The binder covers a patch of strands and loops, edged by a short helix, on a PEP-CTERM protein-sorting domain-containing protein from Verrucomicrobiota. This surface mixes aliphatic and aromatic side chains with several acidic ones.

Target: MKKLFLLLPLLTLGAIGVQAQGYVLESNVDVNIPSPWTDVPIYDALSGLPLGSSYYAQLYAGVAGINNDSLLTAVDAVDQYHAFLDAAPGDFLVGEVMINGVAVGATATLQVRVWPVTFASWAAAYSAALNDPSIHVGKSALFQQVLGAAGSNTAIAANPGFVTFTISSVPEPSAIGLGLLGFGMLLARRRR

Starting binder, 63 residues: SEERSKELQEEFYDLQLAFGNGGYAKNEKNKALTPEEKYELANELLKELKEFRKEEEKKKKKK

Structure prediction before any mutation:
Amino acid sequence: MKKLFLLLPLLTLGAIGVQAQGYVLESNVDVNIPSPWTDVPIYDALSGLPLGSSYYAQLYAGVAGINNDSLLTAVDAVDQYHAFLDAAPGDFLVGEVMINGVAVGATATLQVRVWPVTFASWAAAYSAALNDPSIHVGKSALFQQVLGAAGSNTAIAANPGFVTFTISSVPEPSAIGLGLLGFGMLLARRRR
Amino acid sequence: SEERSKELQEEFYDLQLAFGNGGYAKNEKNKALTPEEKYELANELLKELKEFRKEEEKKKKKK
Repeated sequence: MKKLFLLLPLLTLGAIGVQAQGYVLESNVDVNIPSPWTDVPIYDALSGLPLGSSYYAQLYAGVAGINNDSLLTAVDAVDQYHAFLDAAPGDFLVGEVMINGVAVGATATLQVRVWPVTFASWAAAYSAALNDPSIHVGKSALFQQVLGAAGSNTAIAANPGFVTFTISSVPEPSAIGLGLLGFGMLLARRRR
Repeated sequence: SEERSKELQEEFYDLQLAFGNGGYAKNEKNKALTPEEKYELANELLKELKEFRKEEEKKKKKK
């Protein structure tokens, strides 16, 4: 009888330790076989053009329900695969990434951040952009994403909460800059 | 053609899993690619997929 009490806590601990970590595709492309593929291209607000390999994209993540993006952390280390594709402007493909601390079938709070490849991190780029309007950075709205198993190819581009955005100077663009962002997105939709 | 677009989508799908820290490479040829070769292949596949999408959009405009 006394040994049974010791086994209950051990079994409980064992169950907690077996949860599989969740995965997602770090990319704005959804290859949805057999259905048509889709993407969520990212643009420069000033030029209206989709981004190329002069920019990195990186996924940031946290637990469900986060509404403060300073609580999110980068999901991986930045490398050459974080650069946008020159032959497919506006799109990036890093690959499958594990979201630390969020299980398969659970929800994570996600955000995509974009900055110039001349900086090693979002923080470095953002800090430099505060004093240099030629440095363009941007981040998506926060969105809630159900995570998949490893090898499931769970695409954030299929999530309606992941909406295209632009990069621009910091501090916040003027009223003219905000108008250009809205106009650029309208032009992209009309070409469809 | 539609068959070509599906072939490209399948190739791109296999390539996506060869990248990142998830580490699942279902296609043995993709395991042998260097990082630069994987990046270049992603560019070529997605470029071709975008060209097919553009051609389909032109057909819709004509109709």

All structures and binding outcomes here are computed, and none has been measured. Swaps always refer to binder residues, and each variant is compared with the baseline, the best design so far.

## Variant 1

Is the K6N, K47I, L49M variant worth pursuing? No, it is predicted to bind worse. N6 grazes target P34, while I47 and M49 keep their predecessors' contacts with target A87 and W37. Elsewhere, binder Y39 loses a hydrogen bond and binder F19 and L46 lose some packing, with no single swap clearly responsible.

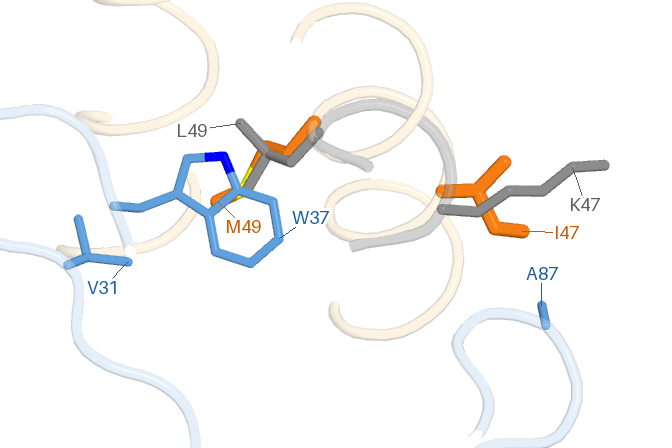
K47I and L49M near target V31, W37 and A87, with old side chains gray, new ones orange and target residues blue. Only one of the repeated predictions is pictured each time, with dashes for its possible hydrogen bonds; the description keeps to bonds found in a majority of the models.

## Variant 2

Would adopting F12L and Y24A improve on the baseline? Yes, an improvement is predicted. In the first helix, F12 lies against target V29, V31 and L93, whereas L12 touches only V31. In the following loop, A24 gives up most of tyrosine's contact with target A150 and G151.

Binder Q9, however, gains hydrogen bonds to the backbone of target V31, N32 and S35. Smaller side chains may let the helix settle differently. Both swaps carry forward.

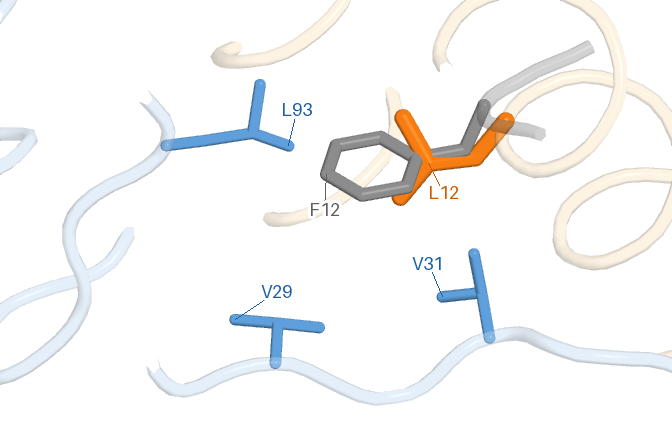
F12L beside target V29, V31 and L93.

## Variant 3

Do G22P, Y39K and R53I give the target a stronger partner? No, a far weaker one is predicted, and no reliable complex emerges. In the baseline's third helix, Y39 rests on target Y81 and L85, and R53 forms a salt bridge with target D39. The swaps remove that ring and that charge while stiffening a loop, and any of these could hurt.

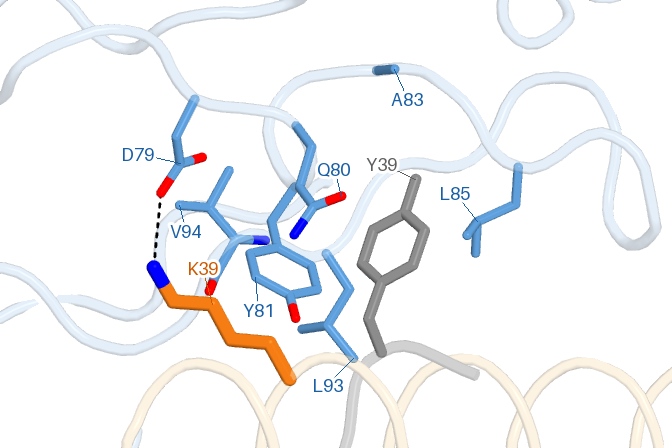
Y39K with target Y81, A83 and L85.

## Variant 4

With Y39W and L49A, is binding increased, decreased or unchanged? Decreased, by prediction. W39 still meets target Y81 and L85, its hydrogen bond moving from the A83 backbone to that of Y81. A49 still touches target W37, but a methyl group probably covers that ring less well than leucine does.

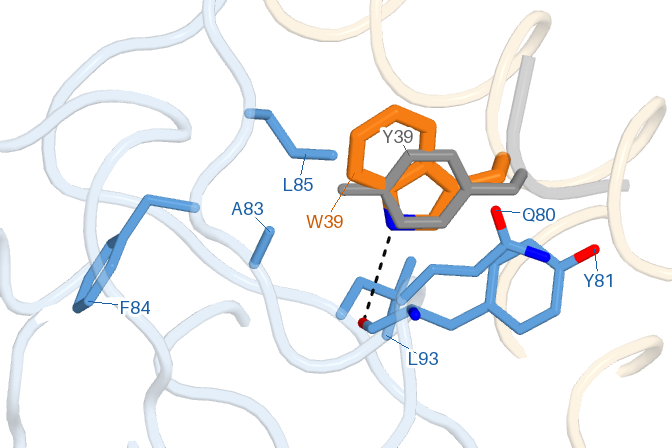
Y39W with target Y81, A83 and L85.

## Variant 5

Does the Q9V, Q16T variant merit a follow-up? No, its modelled binding is worse. Valine cannot reproduce Q9's side-chain hydrogen bonds to the target backbone at V31, N32, S35 and W37, and it only brushes V31. T16 picks up target L25, G95 and E96, but the binder shifts position. Losing the glutamine anchor at 9 is a plausible cause.

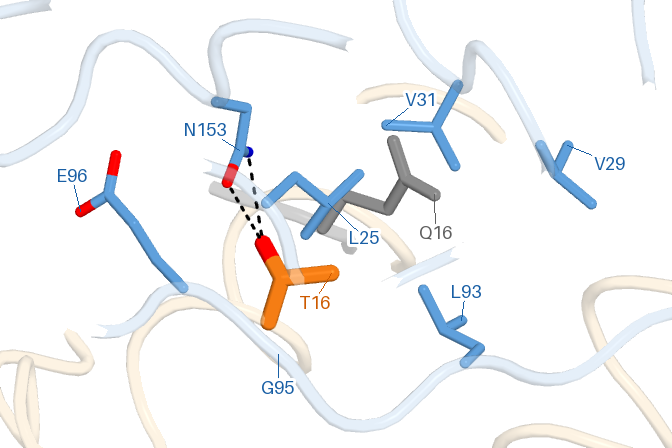
Q16T among target L25, L93, G95, E96 and N153.

## Variant 6

Would moving to N43Q and R53I be an advance? No, a large setback is predicted, with no dependable placement of the binder. Baseline N43 contacts target L85 and hydrogen-bonds to the A87 backbone. As in variant 3, isoleucine removes the charge that pairs with target D39, which casts suspicion on R53I without isolating it.

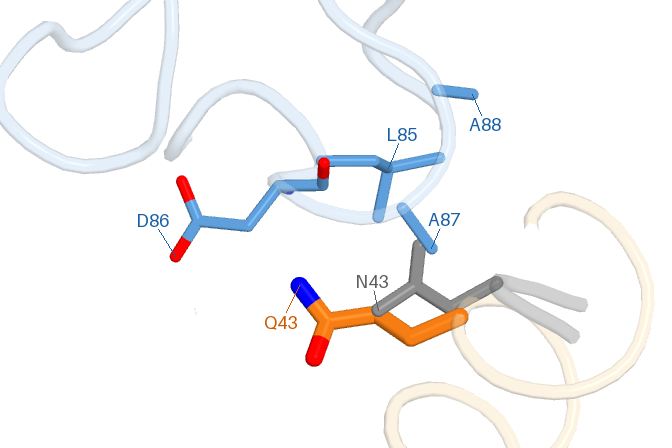
N43Q beside target L85, D86, A87 and A88.

## Variant 7

Could E36T and Y39F make a stronger partner? No, the prediction is a weaker one. T36, like E36, hydrogen-bonds to target Y81. F39 stays on target Y81 and L85 but lacks the hydroxyl that bonds to the A83 backbone. Binder Q9 and Q16 also lose hydrogen bonds to target N32 and N153, respectively, so the cost may be spread out.

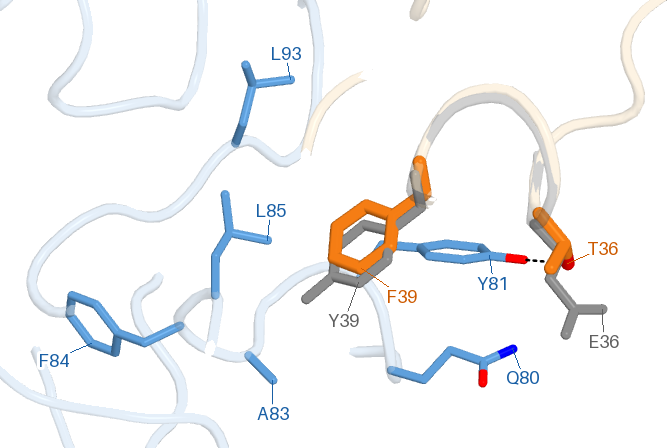
Y39F and E36T near target Q80, Y81, A83 and L85.

## Variant 8

How do P35K, E36D and R53M affect binding? It is predicted to decrease. K35 keeps proline's contact with target Y81 and adds a salt bridge to target D79, while D36 hydrogen-bonds to target Q80 and Y81. M53 stays on target W37 but cannot pair with target D39. The new polar contacts apparently fail to offset losing that pairing, the proline, or both.

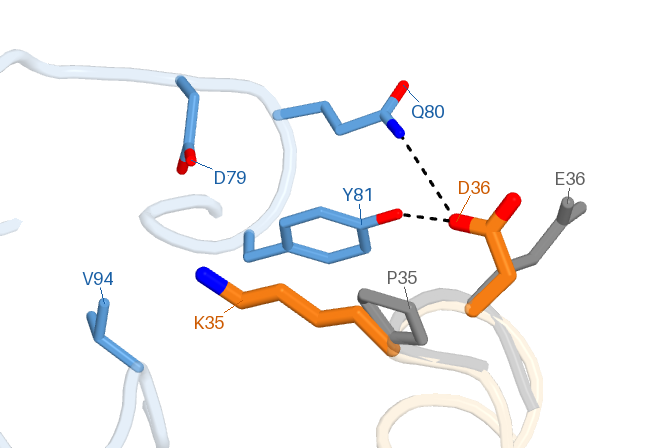
E36D and P35K near target D79, Q80 and Y81.

## Variant 9

Is L12Q with Y39F worth taking further? No, it is expected to bind far worse, and its position on the target is uncertain. Glutamine puts a polar amide where leucine meets target V31. Since variant 7 still forms a complex with Y39F, L12Q is the likelier culprit.

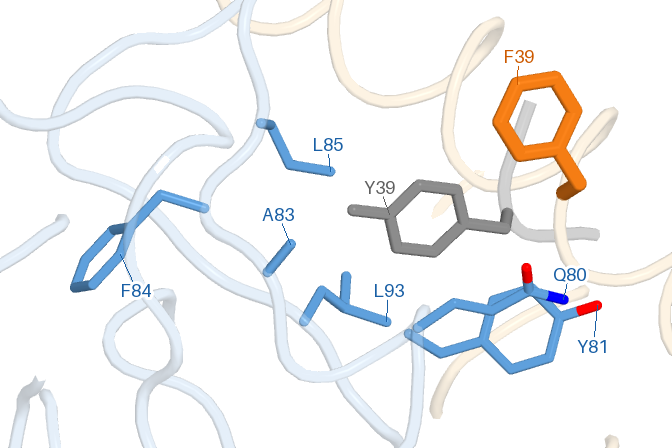
Y39F near target Y81, A83 and L85, with the variant laid onto the earlier design's pose.

## Variant 10

Would L12M and F19N better the baseline? No, a setback is computed. M12 adds target L93 to the V31 contact. In the loop, N19 abandons phenylalanine's packing on target L93 and G95 and touches target Y81 instead. A small polar residue may suit this nonpolar spot poorly, though binder Q9 and Y39 also lose hydrogen bonds.

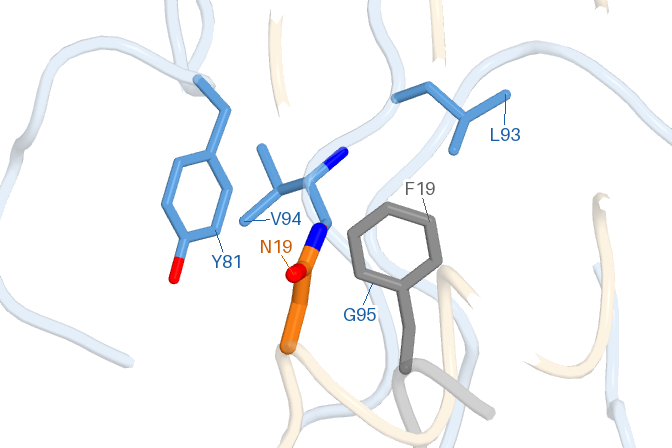
F19N with target Y81, L93, V94 and G95.

## Variant 11

Does the target gain a stronger partner from L17N and K47I? No, a much weaker one in the model. L17 lies against target N153, which N17 hardly reaches, while I47 keeps lysine's contact with target A87. Binder Q16 loses its hydrogen bond to target N153, and binder P35 and E36 let go of target Y81, suggesting a disturbance well beyond the swapped sites.

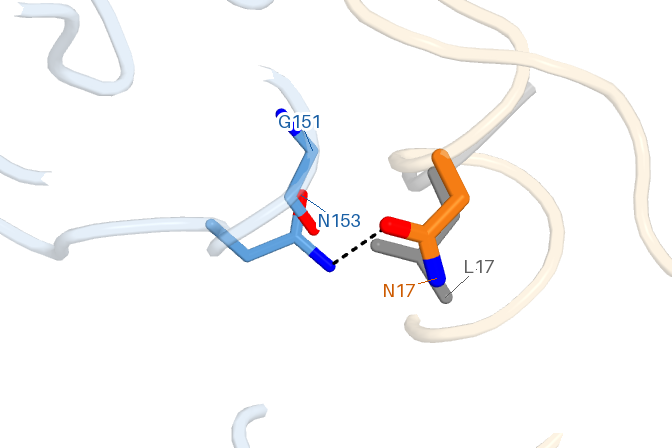
L17N beside target G151 and N153.

## Variant 12

Do F19M, Y39F and N43Q raise binding, lower it or leave it alone? They are predicted to raise it. M19 keeps target L93, leaves G95 and forms a backbone hydrogen bond with target E96. F39 and Q43 shed their predecessors' hydrogen bonds but both stay on target L85. Binder E10, L12 and Q16 gain packing on target I33, L93 and L25, respectively.

Flexible methionine may help the loop fit the target strand. Y39F and N43Q both appeared in losing variants, so context may matter too. All three carry forward.

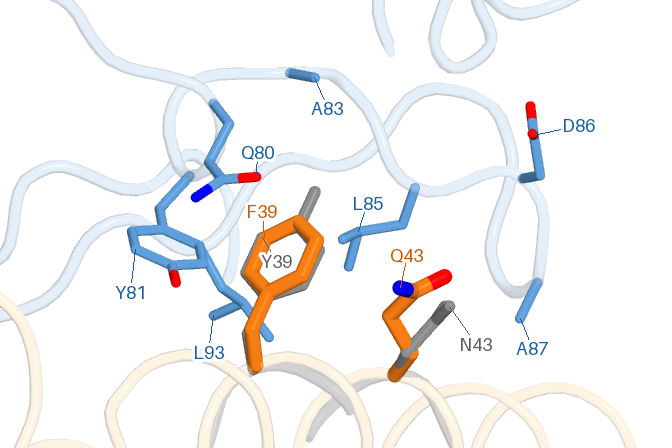
Y39F and N43Q near target Y81, A83, L85 and A87.

## Variant 13

Is the Y13Q, M19H, Q43Y variant worth pursuing? No, predicted binding is far worse. Y13 spreads over target V31, N32, I33 and N153, whereas Q13 offers only a hydrogen bond to N32. H19 leaves target L93 for Y81 and the V94 backbone, and binder G20 and G22 lose backbone bonds to target V94 and E96. Y43 adds contact with target A87, evidently too little to compensate.

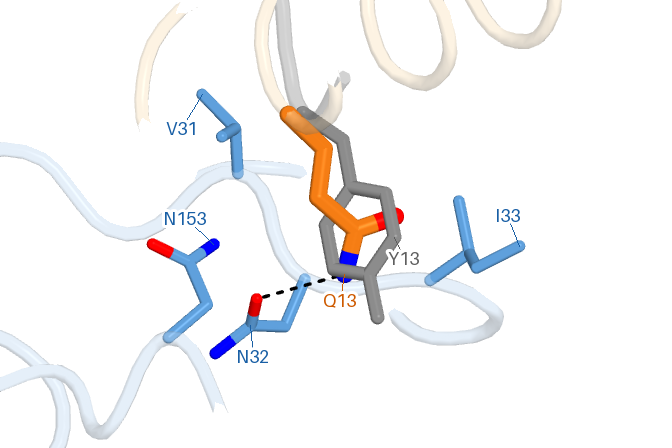
Y13Q among target V31, N32, I33 and N153.

## Variant 14

Would switching to F39M and K47W be an improvement? No, the model points to a setback. M39 holds target Y81 but loses L85, and binder E36 loses its bond to that tyrosine. W47, despite its bulk, contacts only target A87, as lysine does. A ring at 39 may span Y81 and L85 better than methionine can.

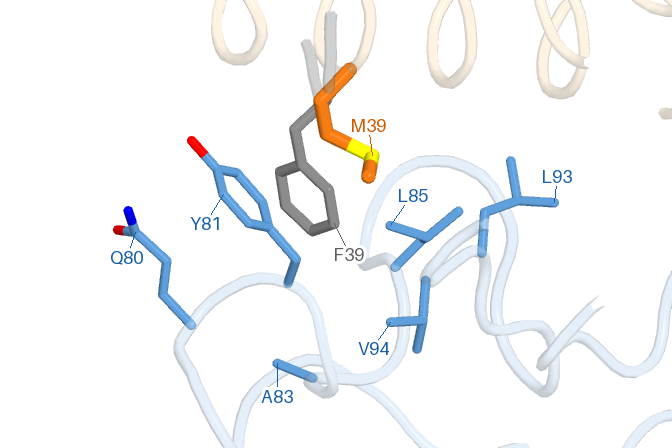
F39M with target Y81 and L85.

## Variant 15

Can L46M and L49I provide a stronger partner? No, a roughly equivalent one is predicted. M46 trades target W37 for L85 while keeping V29, A88 and D91, and I49 touches target V31 as well as W37. Binder Q16 gains contacts as Q9 loses some. These third-helix positions seem to tolerate similar-sized nonpolar residues, but the baseline stays.

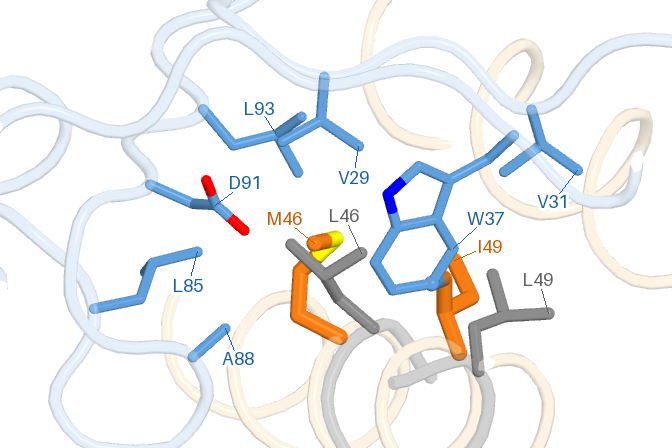
L46M and L49I near target V29, V31, W37, L85 and A88.

## Variant 16

Is binding increased, decreased or unchanged by N21Q and A42G? Increased, according to the prediction. Q21 keeps asparagine's backbone bond with target E96, and now also lies against V97 and hydrogen-bonds to the M98 backbone. Its extra methylene plausibly supplies the reach. Position 42 only skims target L93 as either alanine or glycine, so contacts do not reveal its role. Both swaps are kept.

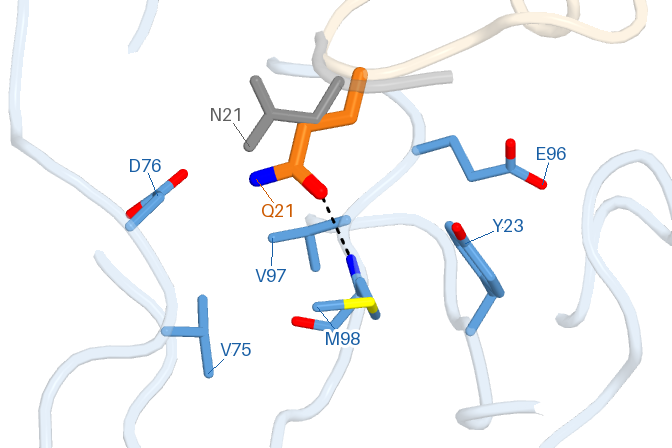
N21Q beside target E96, V97 and M98.

## What the target wants

Variant 16 is the best design overall, predicted with a confident interface to bind far better than the start. It carries F12L, F19M, N21Q, Y24A, Y39F, A42G and N43Q.

Final binder: SEERSKELQEELYDLQLAMGQGGAAKNEKNKALTPEEKFELGQELLKELKEFRKEEEKKKKKK

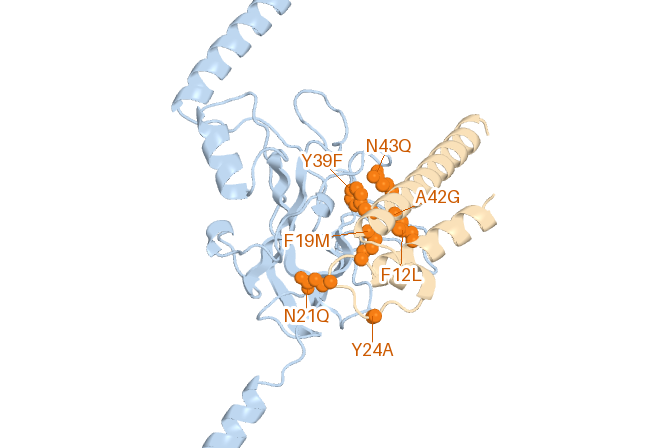
The final complex, with the target pale blue, the binder pale orange and side chains that differ from the start as orange spheres.

Because every variant combines swaps, preferences at single positions are inferences. In the binder's first helix, the predictions favor glutamine at 9 to bond with the target backbone, leucine at 12 against target V31, and tyrosine at 13 and leucine at 17 by target N153. In the loop, they favor methionine at 19 on target L93, backbone pairing with target V94 and E96, and glutamine at 21 reaching target M98.

In the third helix, they favor phenylalanine or tyrosine at 39 across target Y81 and L85, and medium-sized nonpolar residues at 46 and 49 near target W37. Positive charge suits the nearby acids: binder K50, never varied, pairs with target D39 and D91, and binder R53 with target D39.

The predictions argue against polar replacements at 12, 17 and 19, and against losing Q9, the ring at 13 or 39, or the charge at 53. Every variant with a nonpolar replacement for K47 also fares worse, though its contacts do not show why.